# A nanobody against a (2Fe-2S) ferredoxin domain

An arginine stands at one end of an alanine-rich helical face on our target, a (2Fe-2S) ferredoxin domain-containing protein from the Terrabacteria group. That face and a neighbouring strand form the site. Everything said here about structures and binding comes from computed predictions, not measurements.

Target sequence: MKSLAELKKIREEAANKINLRTAKDGYRVVVGMATCGITAGARPVLAAFVDQVAAKHLDNVTVTQVGCLGECALEPVVEVFDANGNRTTYAEVHVEDVEHIIEQHIIGGKVITEKTLEAIKAAK

Starting nanobody: QVQLQESGGGLVQAGGSLRLSCAASGSIGFPVYMGWYRQAPGKEREQVAGIGALGLTNYADSVKGRFTISRDNDTVYLQMNSLKPEDTAVYYCAADVFPDSGDGGPEEYWGQGTQVTVSS

Modelled complex:
């Protein structure tokens, strides 16, 4: 038996299947889940994003995983794609950073510059 | 192939207790959320309780204080105390799972259900 959310989605898809639109004003969070990312703690980070997106009812945010993002030494790595398609890459992301990324960047529109991959690489 | 299997259902007197459990048959990826749902005859399925991978829980108002969800890795439990006849339903286990390989979002898995019947 499907959940209420799934039943609503199926009905909407049947009614608007040809007119499926990518949410252009939506955010996408991508957590790197390669072996080195998992060892560095990527699973708790992924879980924290999922929990907070659901708890805050952020219907315009999707949380996904990918394999290696090419920066194993700086994992966990998280990419945030904003509604315009701009990509921000965060590095050395911990569970305690997740709320800050959601509140300041995803909700507030302001990148956390000091946690970006570029900033962290520059500081080393 | 992931299959969820519930156990622990049955017939119980009002005021009694049951403990449901749900386990995956085989290798499951990363279950980021697990939960219990129920459906009484002629009614829509409703969420009873849920638990995230970091242990954060939520409960339907109708079961708060009586039911407790808990989790040990990929196994989820529902301790049901002070049962009432209105708790009679088929109880389903569900999980949102990020697979071990592949890009994208989580996949949703459901068990077959276990009957809980509470007599007055």
């Amino acid at each position: 038996m499907k959940s209420l959310a799934e039943l609503k989605k199926i009905r909407e898809e049947a009614a608007n299947k040809i007119n499926l639109r990518t949410a252009k004003d939506g955010y996408r969070v991508v957590v790197g889940m390669a072996t080195c990312g998992i060892t560095a703690g990527a699973r708790p980070v992924l879980a924290a994003f999922v929990d907070q997106v659901a708890a805050k009812h952020l219907d315009n945010v999707t949380v996904t995983q990918v394999g290696c993002l090419g920066e194993c030494a700086l994992e966990p790595v998280v990419e945030v794609f904003d509604a315009n398609g701009n990509r921000t890459t965060y590095a050395e992301v911990h569970v305690e950073d997740v709320e800050h990324i959601i509140e300041q960047h995803i909700i507030g529109g302001k990148v956390i510059t000091e946690k970006t991959l570029e900033a962290i690489k520059a500081a080393k | 192939q992931v299959q969820l299997q519930e156990s622990g259902g049955g017939l119980v007197q009002a005021g009694g207790s049951l403990r449901l459990s749900c386990a995956a048959s085989g290798s499951i990826g990363f279950p980021v959320y697990m939960g219990w749902y129920r459906q009484a005859p002629g009614k829509e399925r409703e969420q009873v309780a849920g638990i995230g991978a970091l242990g954060l829980t939520n409960y339907a108002d109708s079961v708060k204080g009586r039911f407790t969800i808990s989790r040990d890795n990929d196994t989820v439990y529902l301790q049901m105390n002070s049962l009432k006849p209105e708790d009679t339903a088929v109880y389903y286990c569900a999980a949102d799972v990020f697979p071990d390989s592949g890009d994208g979002g989580p996949e949703e898995y459901w068990g077959q259900g276990t009957q809980v019947t509470v007599s007055s």

Numbering runs sequentially along each chain, with no antibody scheme. At the outset, CDR1 and CDR2 lie against the helix, while CDR3 forms a salt bridge with the arginine, target Arg43, and hydrogen bonds with target Gln65 on the strand. Each mutant is made from, and compared with, the best design so far, called the parent.

1. L54D replaces a CDR2 leucine resting on target Ala47 and Ala48. The mutant is predicted to bind more weakly, so the leucine stays. The pose shifts and Asp54 ends up beside target Asp51. Like charges and the lost nonpolar contact probably outweigh a new salt bridge between binder Glu44 and target Lys2.

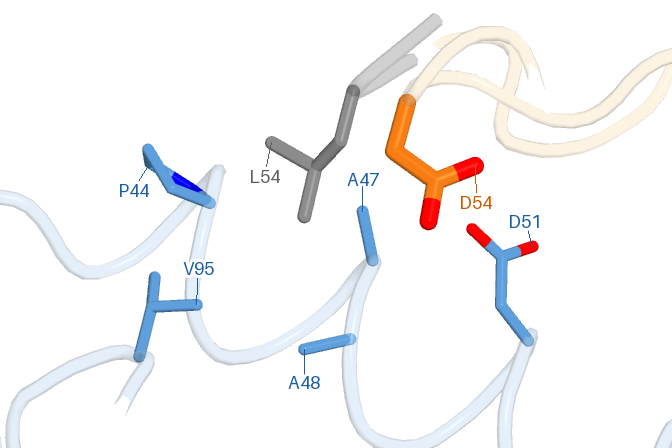
L54D, with the old side chain in gray, the new one in orange, and target residues including Ala47, Ala48 and Asp51 in blue. In every panel, a dashed line is a polar contact in that particular model; the discussion ignores those that don't recur across predictions.

2. A53I, F98Y and G102Y come together. Binder Ala53 grazes target Ala47, Phe98 lies against target Leu46, Thr64 and Gln65, and the Gly102 backbone hydrogen-bonds to that glutamine. Predicted binding is far weaker, and the parent stands. No reliable pose emerges, so the cause cannot be assigned to any one swap.

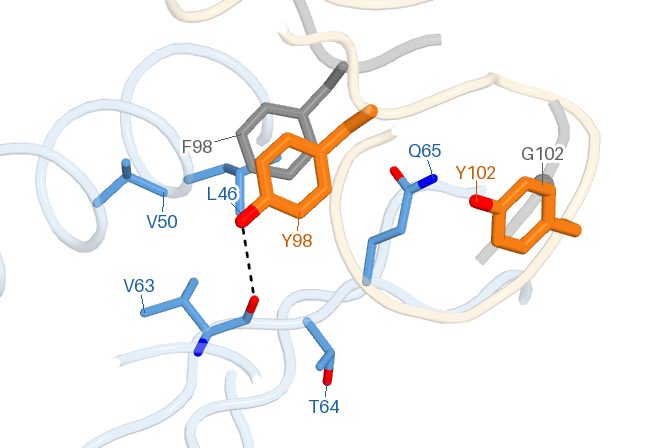
F98Y and G102Y with target Leu46, Val50, Val63, Thr64 and Gln65.

3. G52W puts tryptophan in place of a CDR2 glycine that scarcely reaches target Asp51. This mutant is predicted to bind more tightly and becomes the parent. In a shifted pose, the indole meets target Lys17, Asp51 and Ala54, while binder Leu54 gains a backbone hydrogen bond to Asp51 and binder Leu56 reaches Ala54. The ring seems to fill space that glycine leaves empty.

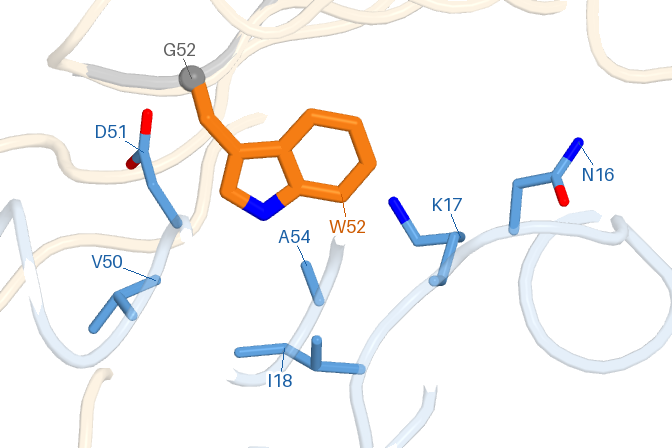
G52W near target Lys17, Asp51 and Ala54, with the old binder laid onto the new pose.

4. V32F enlarges a CDR1 valine that sits against target Val50. The result is predicted to bind far more weakly and is dropped. The complex has no dependable arrangement; perhaps the ring is too large for the space beside the helix.

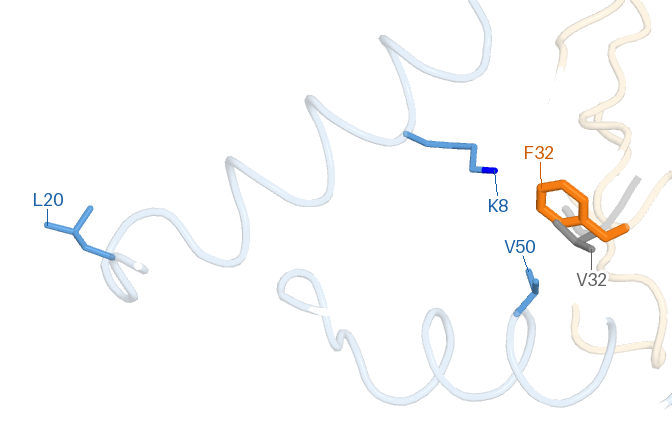
V32F with target Lys8, Leu20 and Val50.

5. F30Y, L54Y and N58L change CDR1 and CDR2. Binder Phe30 covers target Arg43, Leu46 and Ala47, Leu54 touches target Ala47, Ala48 and Asp51, and Asn58 brushes target Asn16. Predicted binding is about the same, and the parent is kept. Tyr30 loses Leu46 but hydrogen-bonds to the Arg43 backbone, Tyr54 adds target Val95, and Leu58 makes no lasting contact. The swaps may each be neutral, or may offset one another.

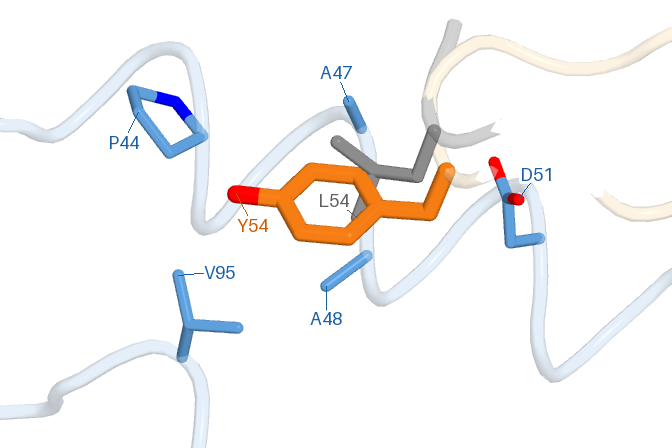
L54Y with target Ala47, Ala48, Asp51 and Val95.

6. F30L, D103E and E108M alter that same phenylalanine and two CDR3 acids. Binder Asp103 touches target Val66 and hydrogen-bonds to the target Gly67 backbone, while Glu108 contacts target Lys8 and forms salt bridges with target Arg11 and Arg21. The mutant is predicted to bind far more weakly and is set aside. It cannot be placed with confidence. Lost polar contacts could contribute, but the swaps are not separable.

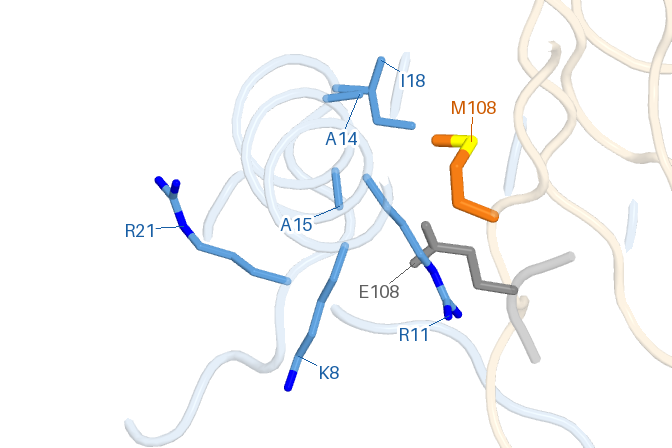
E108M with target Lys8, Arg11 and Arg21.

7. N58S shortens the CDR2 asparagine that skims target Asn16. Binding is predicted to be tighter, and Ser58 is carried forward. The pose moves, yet serine has no persistent partner on the target, so the contacts do not explain the gain.

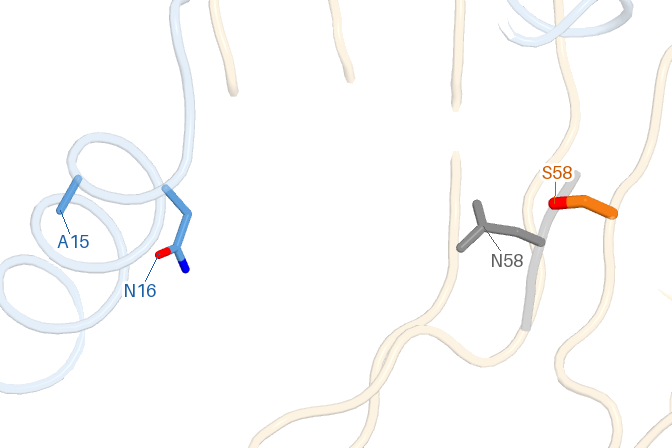
N58S with target Ala15 and Asn16.

8. W52H puts a smaller ring where the binder's tryptophan lies on target Asp51 and Ala54. This one is predicted to bind far more weakly, so tryptophan remains. His52 hydrogen-bonds to Asp51, but in the altered pose both it and binder Leu56 lose Ala54. Broad coverage of the helix apparently matters more than the added bond.

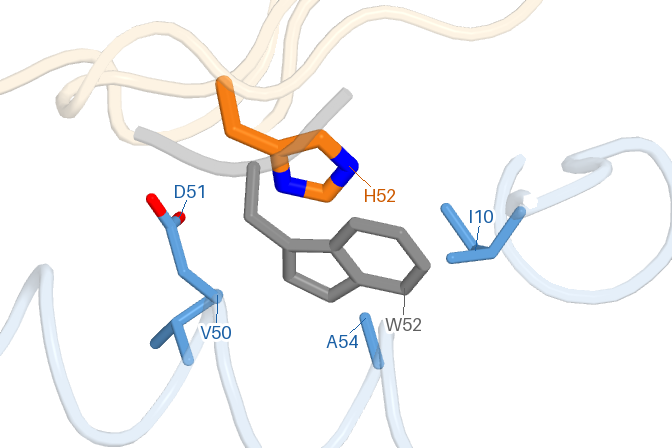
W52H with target Val50, Asp51 and Ala54.

9. F98Q, D103T and E108H all fall in CDR3. Binder Phe98 spans target Leu46, Thr64 and Gln65, Asp103 engages target Val66 and Gly67, and Glu108 now only grazes target Lys17. Far weaker binding is predicted, leaving the parent in place. No trustworthy pose results. Removing the ring between helix and strand is a plausible cause, though it is not tested alone.

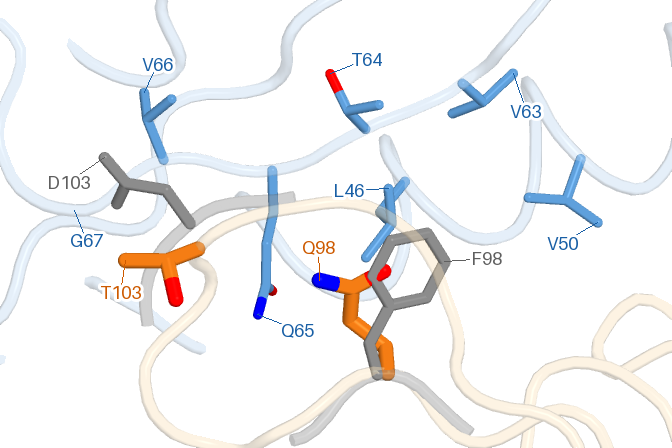
F98Q and D103T near target Leu46, Gln65, Val66 and Gly67, with the mutant laid onto the parent's pose.

10. L56F swaps a CDR2 leucine touching target Asp51, Ala54 and Ala55. The mutant is predicted to bind about as tightly as the parent, which is retained. Phe56 still covers both alanines, and a shift lets its backbone and that of binder Gly55 hydrogen-bond to Asp51. Either nonpolar side chain seems to serve.

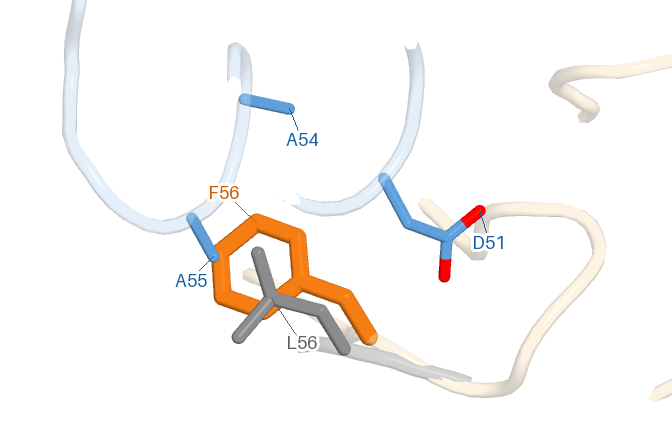
L56F with target Asp51, Ala54 and Ala55.

11. F30H exchanges the CDR1 ring lying across target Arg43, Leu46 and Ala47. Predicted binding weakens, and the swap is not kept. In a changed pose, His30 hydrogen-bonds to Arg43 but leaves both Leu46 and Ala47. A more polar ring probably suits that hydrophobic patch less well.

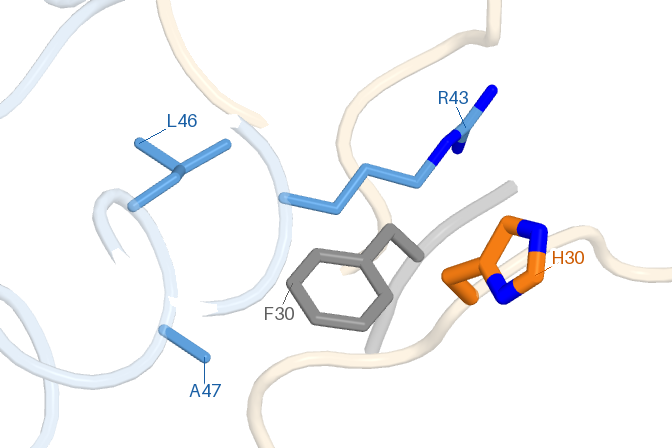
F30H with target Arg43, Leu46 and Ala47.

12. F30L, P31I and E108Q replace the same phenylalanine, a neighbouring proline with no stable target contact, and the glutamate just within reach of target Lys17. Together they give a mutant that is predicted to bind more tightly, making it the new parent. The pose adjusts, with Leu30 on target Arg43 and Leu46 and neither Ile31 nor Gln108 holding a contact. These contacts do not account for the gain, and no single swap can claim it.

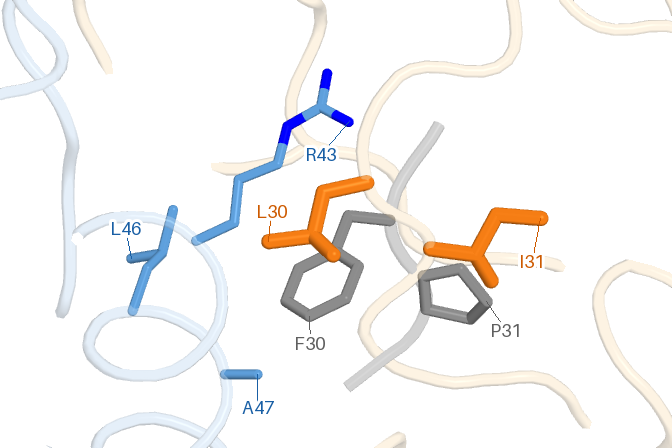
F30L and P31I with target Arg43, Leu46 and Ala47.

13. Q108K adds positive charge at a CDR3 position that has no regular target partner. Predicted binding is essentially unchanged, so glutamine stays. Although the pose shifts, lysine finds no partner either, which may be why the charge matters little.

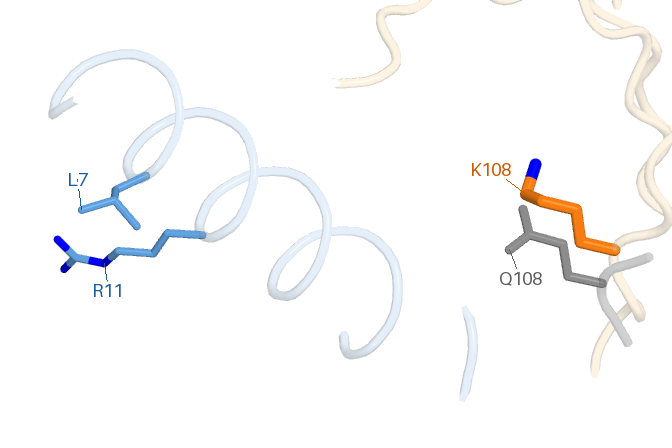
Q108K with target Leu7 and Arg11.

14. Y33F, L54I and S58F arrive together. Of the binder residues replaced, only Leu54 steadily touches the target, at Ala47, Ala48 and Asp51. The combination is predicted to bind far more weakly and is discarded. The pose changes, but Ile54 keeps those neighbours and adds a backbone hydrogen bond to Asp51, while neither new phenylalanine engages. The contacts leave this loss unexplained.

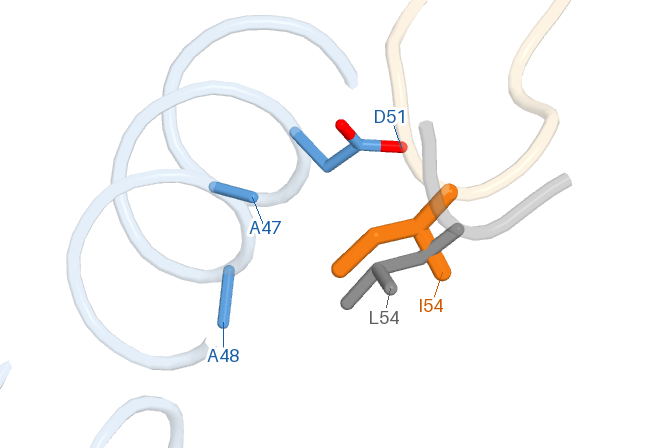
L54I with target Ala47, Ala48 and Asp51.

15. V32F, D100L and G104N change the valine on target Val50, the aspartate paired with target Arg43, and the glycine bonded backbone to backbone with target Gln65. The prediction is for far weaker binding, and the parent continues. No convincing pose is found. V32F alone behaves this way in an earlier parent, so we learn little about the other swaps.

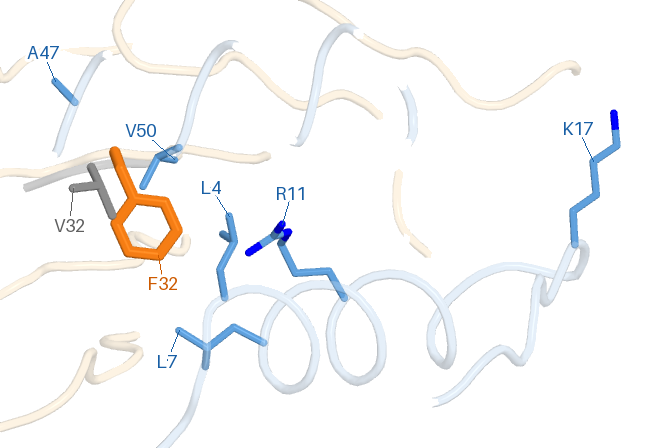
V32F with target Lys17, Ala47 and Val50.

16. P99S replaces a CDR3 proline whose backbone hydrogen-bonds to target Gln65. Mutant and parent are predicted to bind about equally, and proline is kept. Serine preserves the bond, presumably because it depends on the main chain.

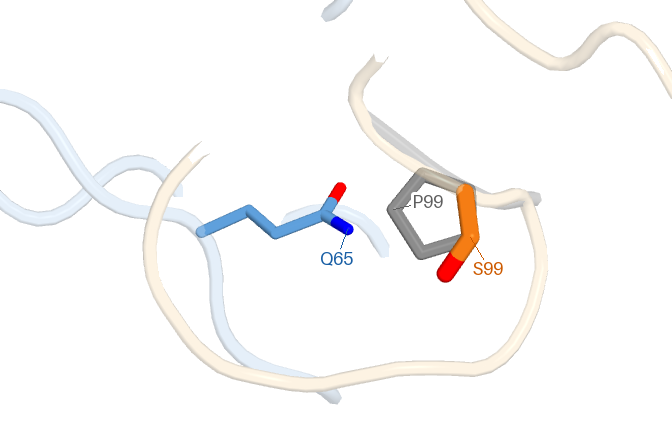
P99S with target Gln65.

17. W52G returns the tryptophan on target Asp51 and Ala54 to the original glycine. The reverted nanobody is predicted to bind far more weakly, so Trp52 stays. Gly52 hardly contacts Asp51 and misses Ala54, supporting the idea that the indole's packing is what counts.

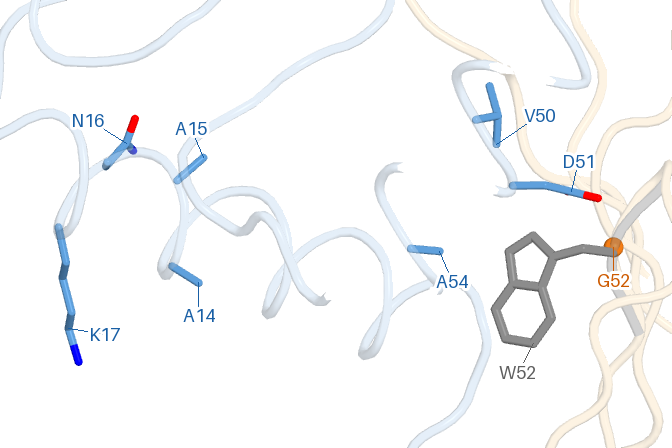
W52G with target Val50, Asp51 and Ala54.

18. V32L adds one carbon to the binder side chain facing target Val50. This mutant is predicted to bind far more weakly, and valine is retained. As with phenylalanine, no reliable pose appears, suggesting little room for a longer or differently branched side chain.

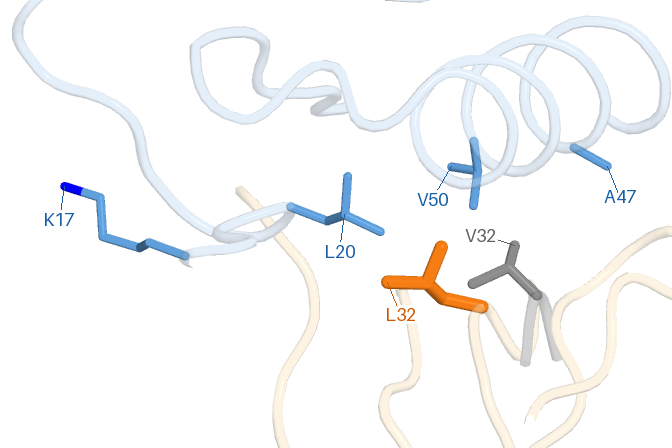
V32L with target Lys17, Leu20, Ala47 and Val50.

The best design is mutant 12, which carries F30L, P31I, G52W, N58S and E108Q. It is predicted to bind far more tightly than the starting nanobody, and its interface is modelled with confidence.

Final sequence: QVQLQESGGGLVQAGGSLRLSCAASGSIGLIVYMGWYRQAPGKEREQVAGIWALGLTSYADSVKGRFTISRDNDTVYLQMNSLKPEDTAVYYCAADVFPDSGDGGPEQYWGQGTQVTVSS

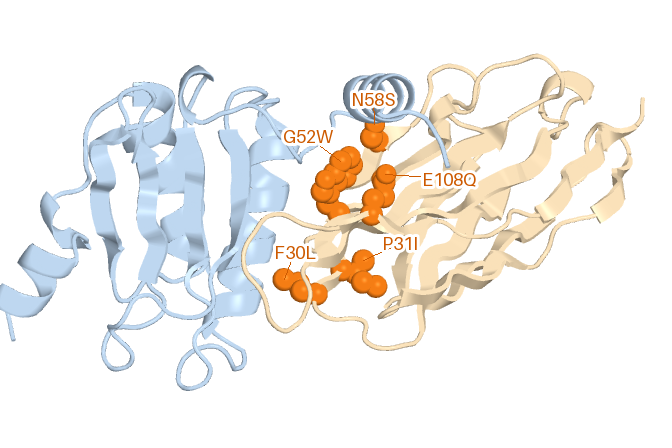
The whole final complex, with the target in pale blue, the binder in pale orange and the side chains that differ from the start as orange spheres.

Along the target helix, the predictions favor well-fitted hydrophobic side chains. The clearest preferences are tryptophan at binder position 52, over target Asp51 and Ala54, and a compact valine at 32, against target Val50. Leucines at binder positions 30, 54 and 56 cover the rest of that face, and phenylalanine also serves at 30 or 56. Serine is favored over asparagine at 58, for no visible reason.

Along the strand, the favored design keeps its original CDR3 contacts. Binder Phe98 bridges target Leu46 and Val50 to Val63, Thr64 and Gln65. Binder Asp100 pairs with target Arg43, Asp103 bonds to the target Gly67 backbone, and the backbone at 99, 102 and 104 holds target Gln65. Apart from position 99, which accepts serine, these residues are changed only in combinations, so their individual importance is less certain.

The predictions argue against enlarging binder Val32, shrinking Trp52, putting histidine at 30, or placing an acid at 54 beside target Asp51. On this helix, a new hydrogen bond seems a poor trade for lost nonpolar packing.